The binder covers a broad patch of a STAS/SEC14 domain-containing protein from Gammaproteobacteria: a set of strands, the helices beside them and a loop near the C-terminus. It is a nanobody of 115 residues, numbered sequentially rather than by an antibody scheme.

Target sequence: MQRMNYHGHFTLWRENQLIVAKVYGAWSMDTAQDYATQLKDLALSMNGQPWARVVFLDQWQLGTPDFEKVMKDLMSWCVSHQLKYTAYVFQPSHLREHQLDKVINQASDTSQKKIFTHQQDALDWLNSVGFALPSLSNSKC

Starting design: QLQLVESGGGLVQAGGSMRLSCAASRNIEYFGIGWHRQAPGKQRELVAKINLKYTSYADSVKGRFTISRDNTKNTVYLQMNSLKVEDTAVYYCAAMTVYDDWGYWGQGTQVTVSS

The two are predicted to dock like this:
Amino acid sequence: MQRMNYHGHFTLWRENQLIVAKVYGAWSMDTAQDYATQLKDLALSMNGQPWARVVFLDQWQLGTPDFEKVMKDLMSWCVSHQLKYTAYVFQPSHLREHQLDKVINQASDTSQKKIFTHQQDALDWLNSVGFALPSLSNSKC
Amino acid sequence: QLQLVESGGGLVQAGGSMRLSCAASRNIEYFGIGWHRQAPGKQRELVAKINLKYTSYADSVKGRFTISRDNTKNTVYLQMNSLKVEDTAVYYCAAMTVYDDWGYWGQGTQVTVSS
């Protein structure tokens, strides 16, 4: 059994027009490519309709190989396939902000994006711009 | 919001097979769905997970268990082959949410594997 606590991984799923990503650990190139493949499949399932994403980064270590090109290409692809809004959720720190800047502030990502420290604030924002979750069960959408 | 109901559990002899079903109250095609189990005196553990065509399994069940989905019936299945006494547990179906990793849960179905 390999030691998995440092192994990068993720969970991805879709609720309505919202794609949720929770990302963990230090990612290899293989993990980044797998993430990109799965994210594209979920986005394509939107059948060309506008969609949004929320990404939980708090457990992402970023001690990573040079996967920057994969992530840049992925974000460019997502924008060209109707990605409208991205919410990032994590607790900022000096070190983490420097490590995450290349992922969050890509010029190729023209979606409207915001950073939140609390999950509920991110979800409230996405709801306010039209991307409600079923678990919120409100009539605003 | 989303209700999940498990069925198909029961008593089976070691080496046997059993299929569990998880019926959802609505379309779950794009949800992450997992089967979990809790043996007496143990922590609940994720056994199998499916999201679109992507599946994963706990090491203890790889090669013996298969998760699958029938979207026309809003149902996820767990096919369990080569069952062992150690597989005895209450099996739960769960769906991922943004608020919690596993936010919707079924009531569970007992699987008992006799030697």

At the start, the binder's CDR1 loop meets target Arg14 and Ser45, while CDR2 reaches target Leu12, Trp13 and the helix around Asp41. CDR3 spans target strand residues, helical Leu123 and the loop from Leu133 to Leu136.

No experiments stand behind these structures and binding outcomes; all are computed predictions.

## Round 1: Position 97

Binder Thr97, in CDR3, grazes target Trp13, Glu15 and Lys22. Does p.Thr97Glu make a worse binder than the starting design?

Result: Yes, it is predicted to bind worse, so Thr97 stays. No reliable pose emerges, though a negative charge near target Glu15 could be repelled.

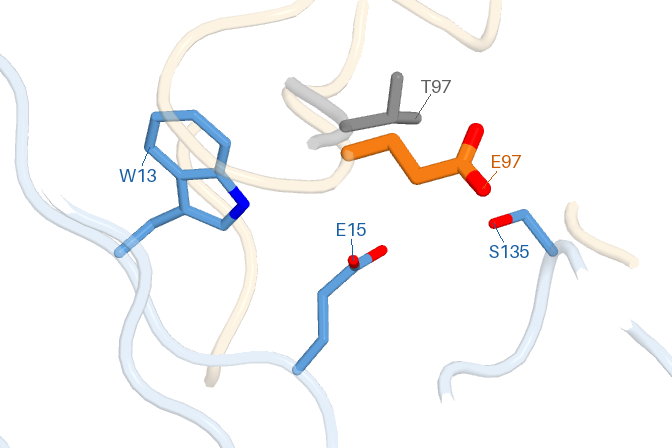
Here p.Thr97Glu is laid onto the earlier pose beside target Trp13, Glu15 and Ser135, with the old side chain gray, the new orange and target residues blue. Only one of the repeated predictions is pictured each time, with dashes for its possible hydrogen bonds; the text goes by what most predictions agree on, which may be fewer bonds.

## Round 2: Position 104

Binder Tyr104, in CDR3, only brushes target Ser135. Is p.Tyr104Ser an upgrade?

Result: Yes, a predicted upgrade, and it becomes the running best. Ser104 makes no lasting contact, but hydrogen bonds appear from binder Lys49 to the target Phe10 backbone, and from the binder backbone at Thr97 and Val98 to target Lys22. Binder Asn51 stops packing against target Trp13. Removing the ring may let CDR3 settle differently.

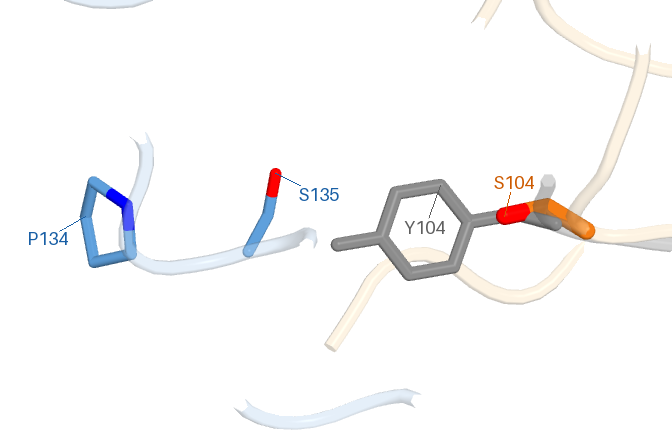
The substitution p.Tyr104Ser beside target Pro134 and Ser135.

## Round 3: Positions 30 and 32

In CDR1, binder Tyr30 rests against target Arg14 and Ser45 and shares a backbone hydrogen bond with Arg14. Binder Gly32 skims target Trp13. Is binding gained or reduced with p.Tyr30Arg/p.Gly32Leu?

Result: Predicted binding is greatly reduced, and the pair is dropped. The pose is uncertain. Arginine might repel target Arg14, but this round alone cannot separate the substitutions.

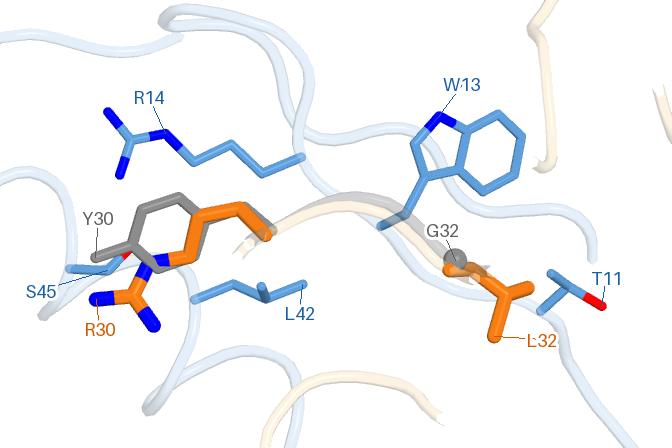
The pair p.Tyr30Arg/p.Gly32Leu with target Trp13, Arg14 and Ser45.

## Round 4: Positions 30 and 96

Binder Tyr30 still lies against target Arg14 and Ser45, while Met96 in CDR3 covers target Thr11 and Trp13. Does p.Tyr30Asp/p.Met96Tyr send binding up, down or leave it flat?

Result: Far down in the prediction, so neither is kept. No dependable pose is found. Aspartate offers less packing surface and tyrosine lacks methionine's flexibility; either could be responsible.

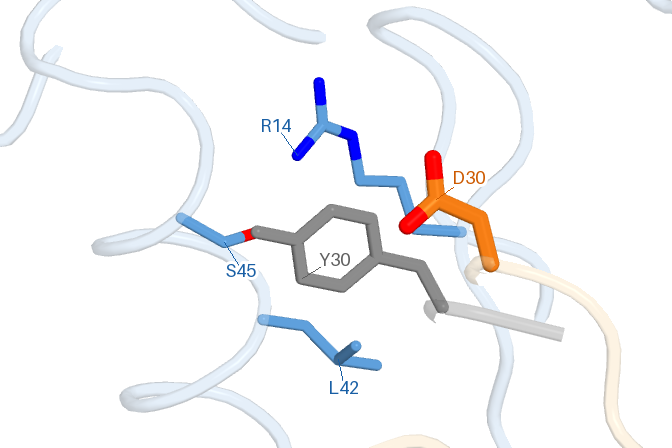
The p.Tyr30Asp substitution with target Arg14, Leu42 and Ser45.

## Round 5: Position 98

Binder Val98, in CDR3, nestles among target Val20, Phe56, Leu123 and Leu133, its backbone hydrogen-bonded to target Lys22. How would you characterise the effect of p.Val98Ala?

Result: Strongly unfavourable: predicted binding suffers, and Val98 stays. The variant cannot be placed with confidence. Alanine lacks two of valine's carbons and probably underfills this hydrophobic pocket.

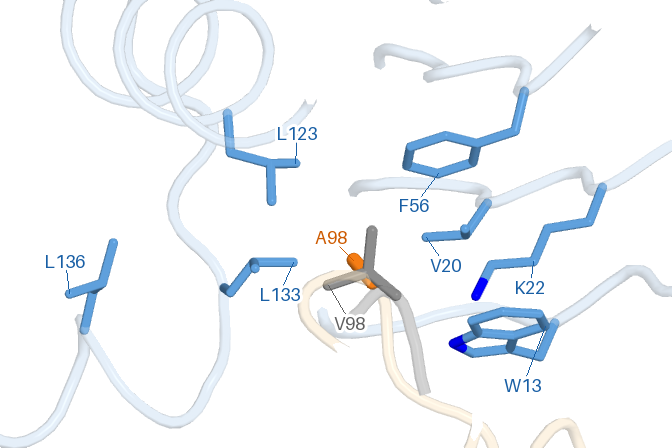
The substitution p.Val98Ala among target Val20, Phe56, Leu123 and Leu133.

## Round 6: Positions 100 and 101

In CDR3, the backbone of binder Asp100 hydrogen-bonds to target Lys22, and binder Asp101 to target Tyr24. Is the binder worse than the running best after p.Asp100Glu/p.Asp101Met?

Result: No, it is predicted to bind about the same, and the pair is not adopted. Glu100 has no stable partner, while Met101 lies against target Trp13 and Lys22. The pose shifts, gaining contacts such as a backbone hydrogen bond from binder Val98 to target Glu15 but losing others at binder Tyr30, Phe31 and Lys49. These changes may cancel.

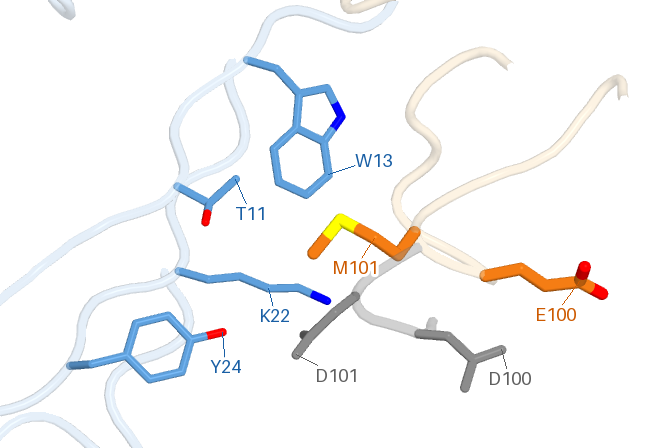
The pair p.Asp100Glu/p.Asp101Met with target Trp13, Lys22 and Tyr24.

## Round 7: Position 32

Binder Gly32, lacking a side chain, hardly reaches target Trp13. Is p.Gly32Leu alone an upgrade?

Result: Yes, an upgrade in modelled binding, and the new running best. Leu32 packs against the Trp13 ring, plausibly burying more hydrophobic surface. The pose shifts: the binder Val98 backbone gains a hydrogen bond to target Gln119, while binder Tyr30, Phe31 and Lys49 each lose a contact. This points to p.Tyr30Arg as the likely problem in round 3.

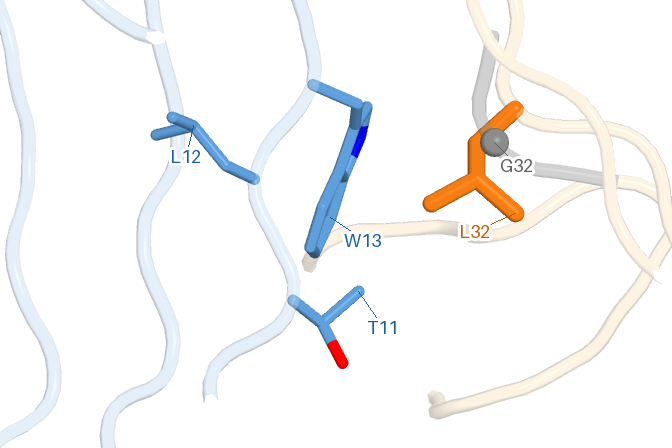
The substitution p.Gly32Leu beside target Thr11, Leu12 and Trp13.

## Round 8: Position 100

Binder Asp100 now has only a glancing contact with target Lys22. Is binding gained or reduced with p.Asp100Ile?

Result: Reduced, by prediction, so Asp100 stays. Ile100 touches Lys22 just as lightly, but the pose moves and binder Asn51 loses its hydrogen bond to the target Leu12 backbone. A greasy, branched side chain may disturb the loop while burying little.

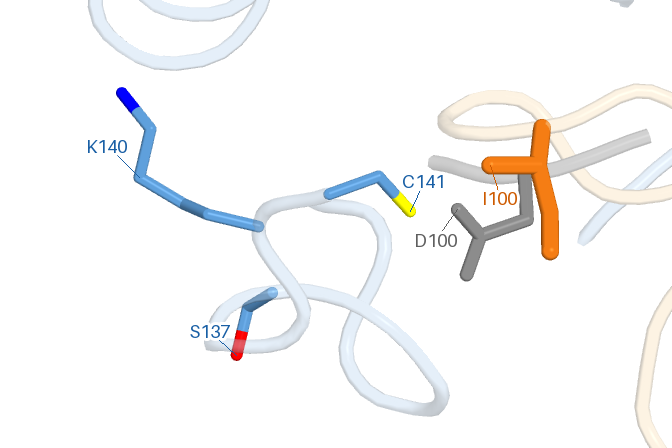
The substitution p.Asp100Ile with target Ser137, Lys140 and Cys141.

## Round 9: Position 99

Binder Tyr99, in CDR3, leans on target Leu123 and Ser135. Up, down or flat: how does p.Tyr99Phe affect binding?

Result: Down in the model, and tyrosine is retained. Phe99 meets target Gln119, Leu123 and Asn138, but the hydrogen bonds from binder Asn51 to target Leu12 and binder Val98 to target Gln119 disappear. The hydroxyl may help position the ring at this partly polar site.

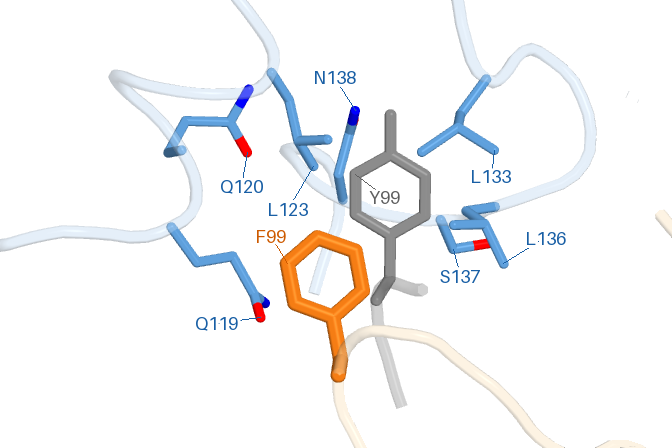
The substitution p.Tyr99Phe with target Gln119, Gln120, Leu123 and Asn138.

## Round 10: Position 98

Binder Val98 occupies the pocket of target Val20, Phe56, Leu123 and Leu133, with a backbone hydrogen bond to target Gln119. How would you describe the effect of p.Val98Arg?

Result: Very unfavourable: computed binding suffers badly, and valine remains. No trustworthy pose results. A long, charged side chain is probably costly to bury in this nonpolar space.

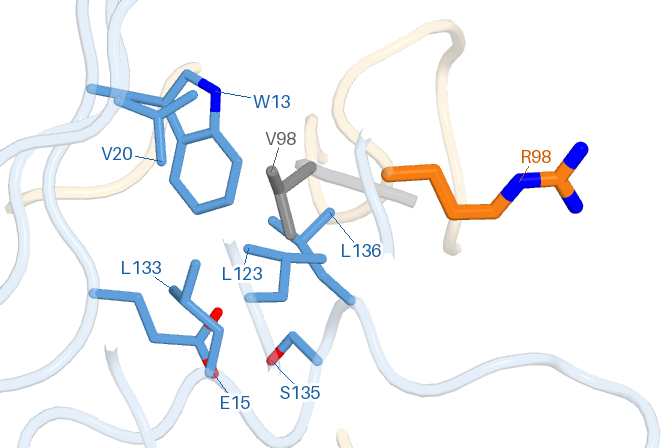
The substitution p.Val98Arg among target Glu15, Val20, Leu123 and Leu133.

## Round 11: Positions 32 and 98

Binder Leu32 sits on target Trp13, and binder Val98 in the pocket around target Phe56. Does p.Leu32Trp/p.Val98Leu make a worse binder?

Result: Yes, it is expected to bind far worse, and the running best stands. The model settles on no clear pose. Both side chains grow, so crowding is plausible at either site.

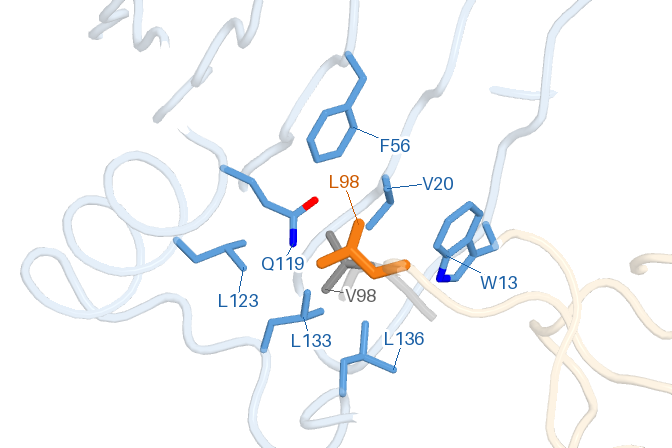
The p.Val98Leu substitution among target Val20, Phe56, Leu123 and Leu133.

## Round 12: Position 104

Binder Ser104 lightly touches target Leu136, Asn138 and Ser139. Is p.Ser104Asp an upgrade?

Result: No, a predicted downgrade, so serine stays. Asp104 finds no consistent partner, and the contacts do not explain the loss.

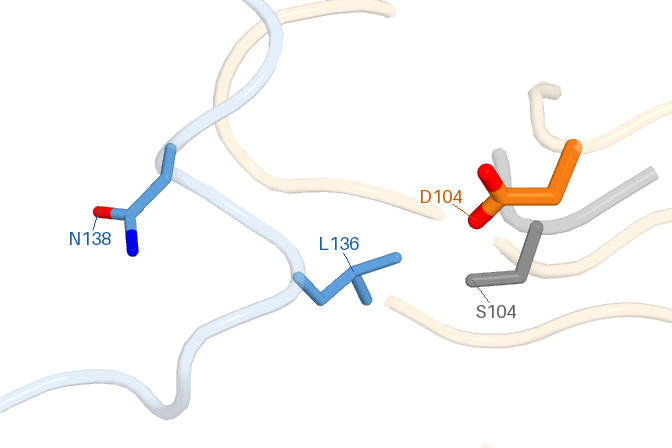
The substitution p.Ser104Asp beside target Leu136 and Asn138.

## Round 13: Positions 95 and 100

In CDR3, binder Ala95 has no persistent target contact, and binder Asp100 grazes target Lys22. Is binding gained or reduced with p.Ala95Ile/p.Asp100Glu?

Result: Gained, according to the prediction, and both enter the running best. Ile95 packs against target Leu136, while Glu100 holds no regular contact. Binder Tyr99 gains packing and a hydrogen bond with target Gln120, as binder Val98 loses its bond to target Gln119. The added hydrophobic contact may help, but neither substitution is tested alone.

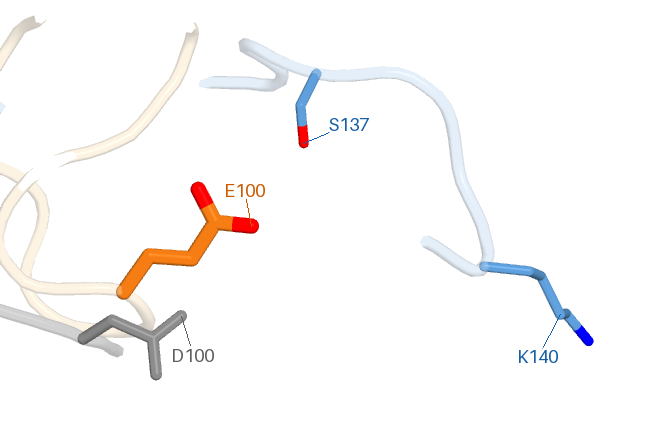
The p.Asp100Glu substitution with target Ser137 and Lys140.

## Round 14: Position 32

Binder Leu32 still rests on target Trp13. With p.Leu32Val, is binding up, down or flat?

Result: Sharply down in the prediction, so leucine is kept. Val32 touches target Thr11 and Trp13, and binder Tyr30, Phe31 and Met96 regain contacts. However, binder Val98 loses a backbone hydrogen bond to target Glu15, and binder Tyr99 lets go of target Gln120. The shorter side chain may draw CDR1 closer at the expense of the CDR3 tip.

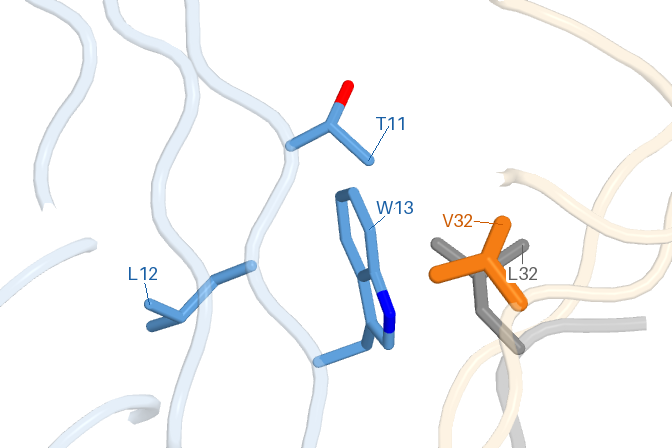
The substitution p.Leu32Val beside target Thr11, Leu12 and Trp13.

## Round 15: Position 31

Binder Phe31, in CDR1, just reaches target Arg14 and Leu136. How would you characterise p.Phe31Trp?

Result: Neutral: predicted binding is essentially unaltered, and Phe31 stays. The larger ring lies against target Glu15, Pro134 and Leu136; why this brings no advantage is unclear.

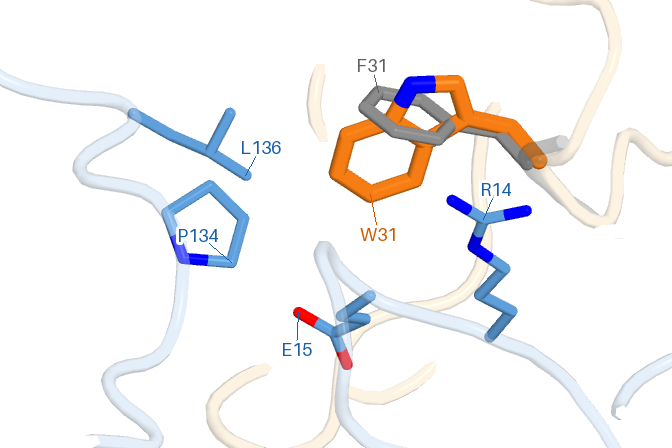
The substitution p.Phe31Trp with target Arg14, Glu15, Pro134 and Leu136.

## Round 16: Position 98

Binder Val98 contacts target Phe56, Leu123 and Leu133, its backbone hydrogen-bonded to target Glu15. Is the binder worse after p.Val98Ile?

Result: No, modelled binding is about the same, and valine is retained. Ile98 keeps those contacts and adds packing with target Glu15 and Val20. The pocket seems to tolerate an extra carbon on valine's beta-branched shape.

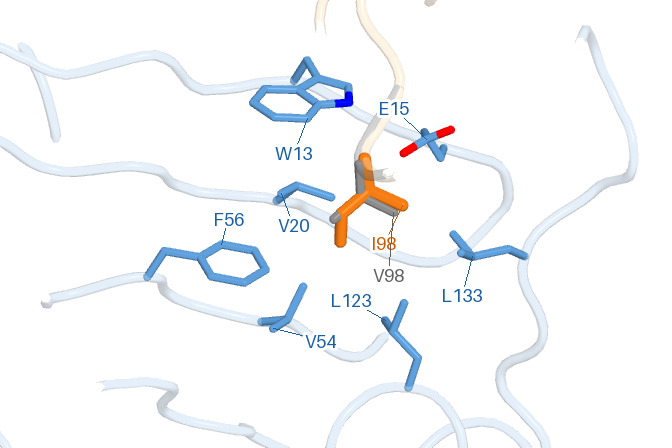
The substitution p.Val98Ile among target Glu15, Val20, Phe56, Leu123 and Leu133.

## What the predictions favour

The overall best design carries p.Gly32Leu/p.Ala95Ile/p.Asp100Glu/p.Tyr104Ser. It is predicted to bind far better than the start, with a confidently modelled interface.

Final design: QLQLVESGGGLVQAGGSMRLSCAASRNIEYFLIGWHRQAPGKQRELVAKINLKYTSYADSVKGRFTISRDNTKNTVYLQMNSLKVEDTAVYYCAIMTVYEDWGSWGQGTQVTVSS

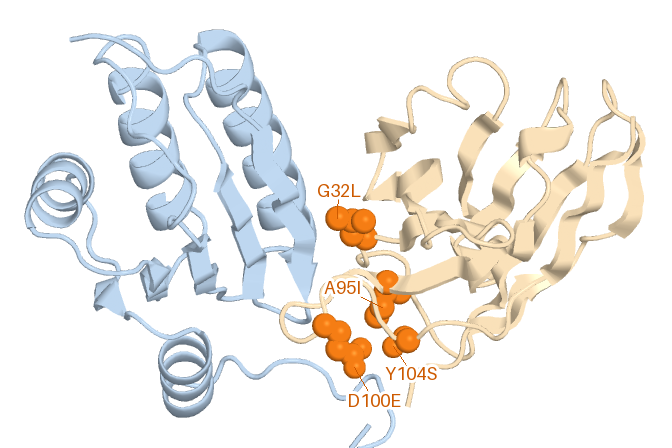
The final complex, with the target pale blue, the binder pale orange and side chains that differ from the start as orange spheres.

The predictions favour a closely fitted hydrophobic centre. That means valine or isoleucine at binder position 98 against target Phe56, Leu123 and Leu133, and leucine at binder position 32, alongside Met96, on target Trp13. In the best design, binder Ile95 and framework Leu2 also hold target Leu136.

Around this centre, binder tyrosines suit partly polar surfaces: Tyr30 at target Arg14 and Ser45, and Tyr99 at target Gln120 and Leu123. Binder Asp101 forms a salt bridge with target Lys22. In CDR2, which is never varied, binder Asn51 bonds to the target Leu12 backbone, while binder Leu52 and Tyr54 meet the helix around target Asp41.

The predictions also prefer small, neutral serine at binder position 104, and an acidic residue over isoleucine at 100. They argue against alanine or arginine at 98, valine at 32, glutamate at 97, phenylalanine at 99 and, less certainly, a charge at 30.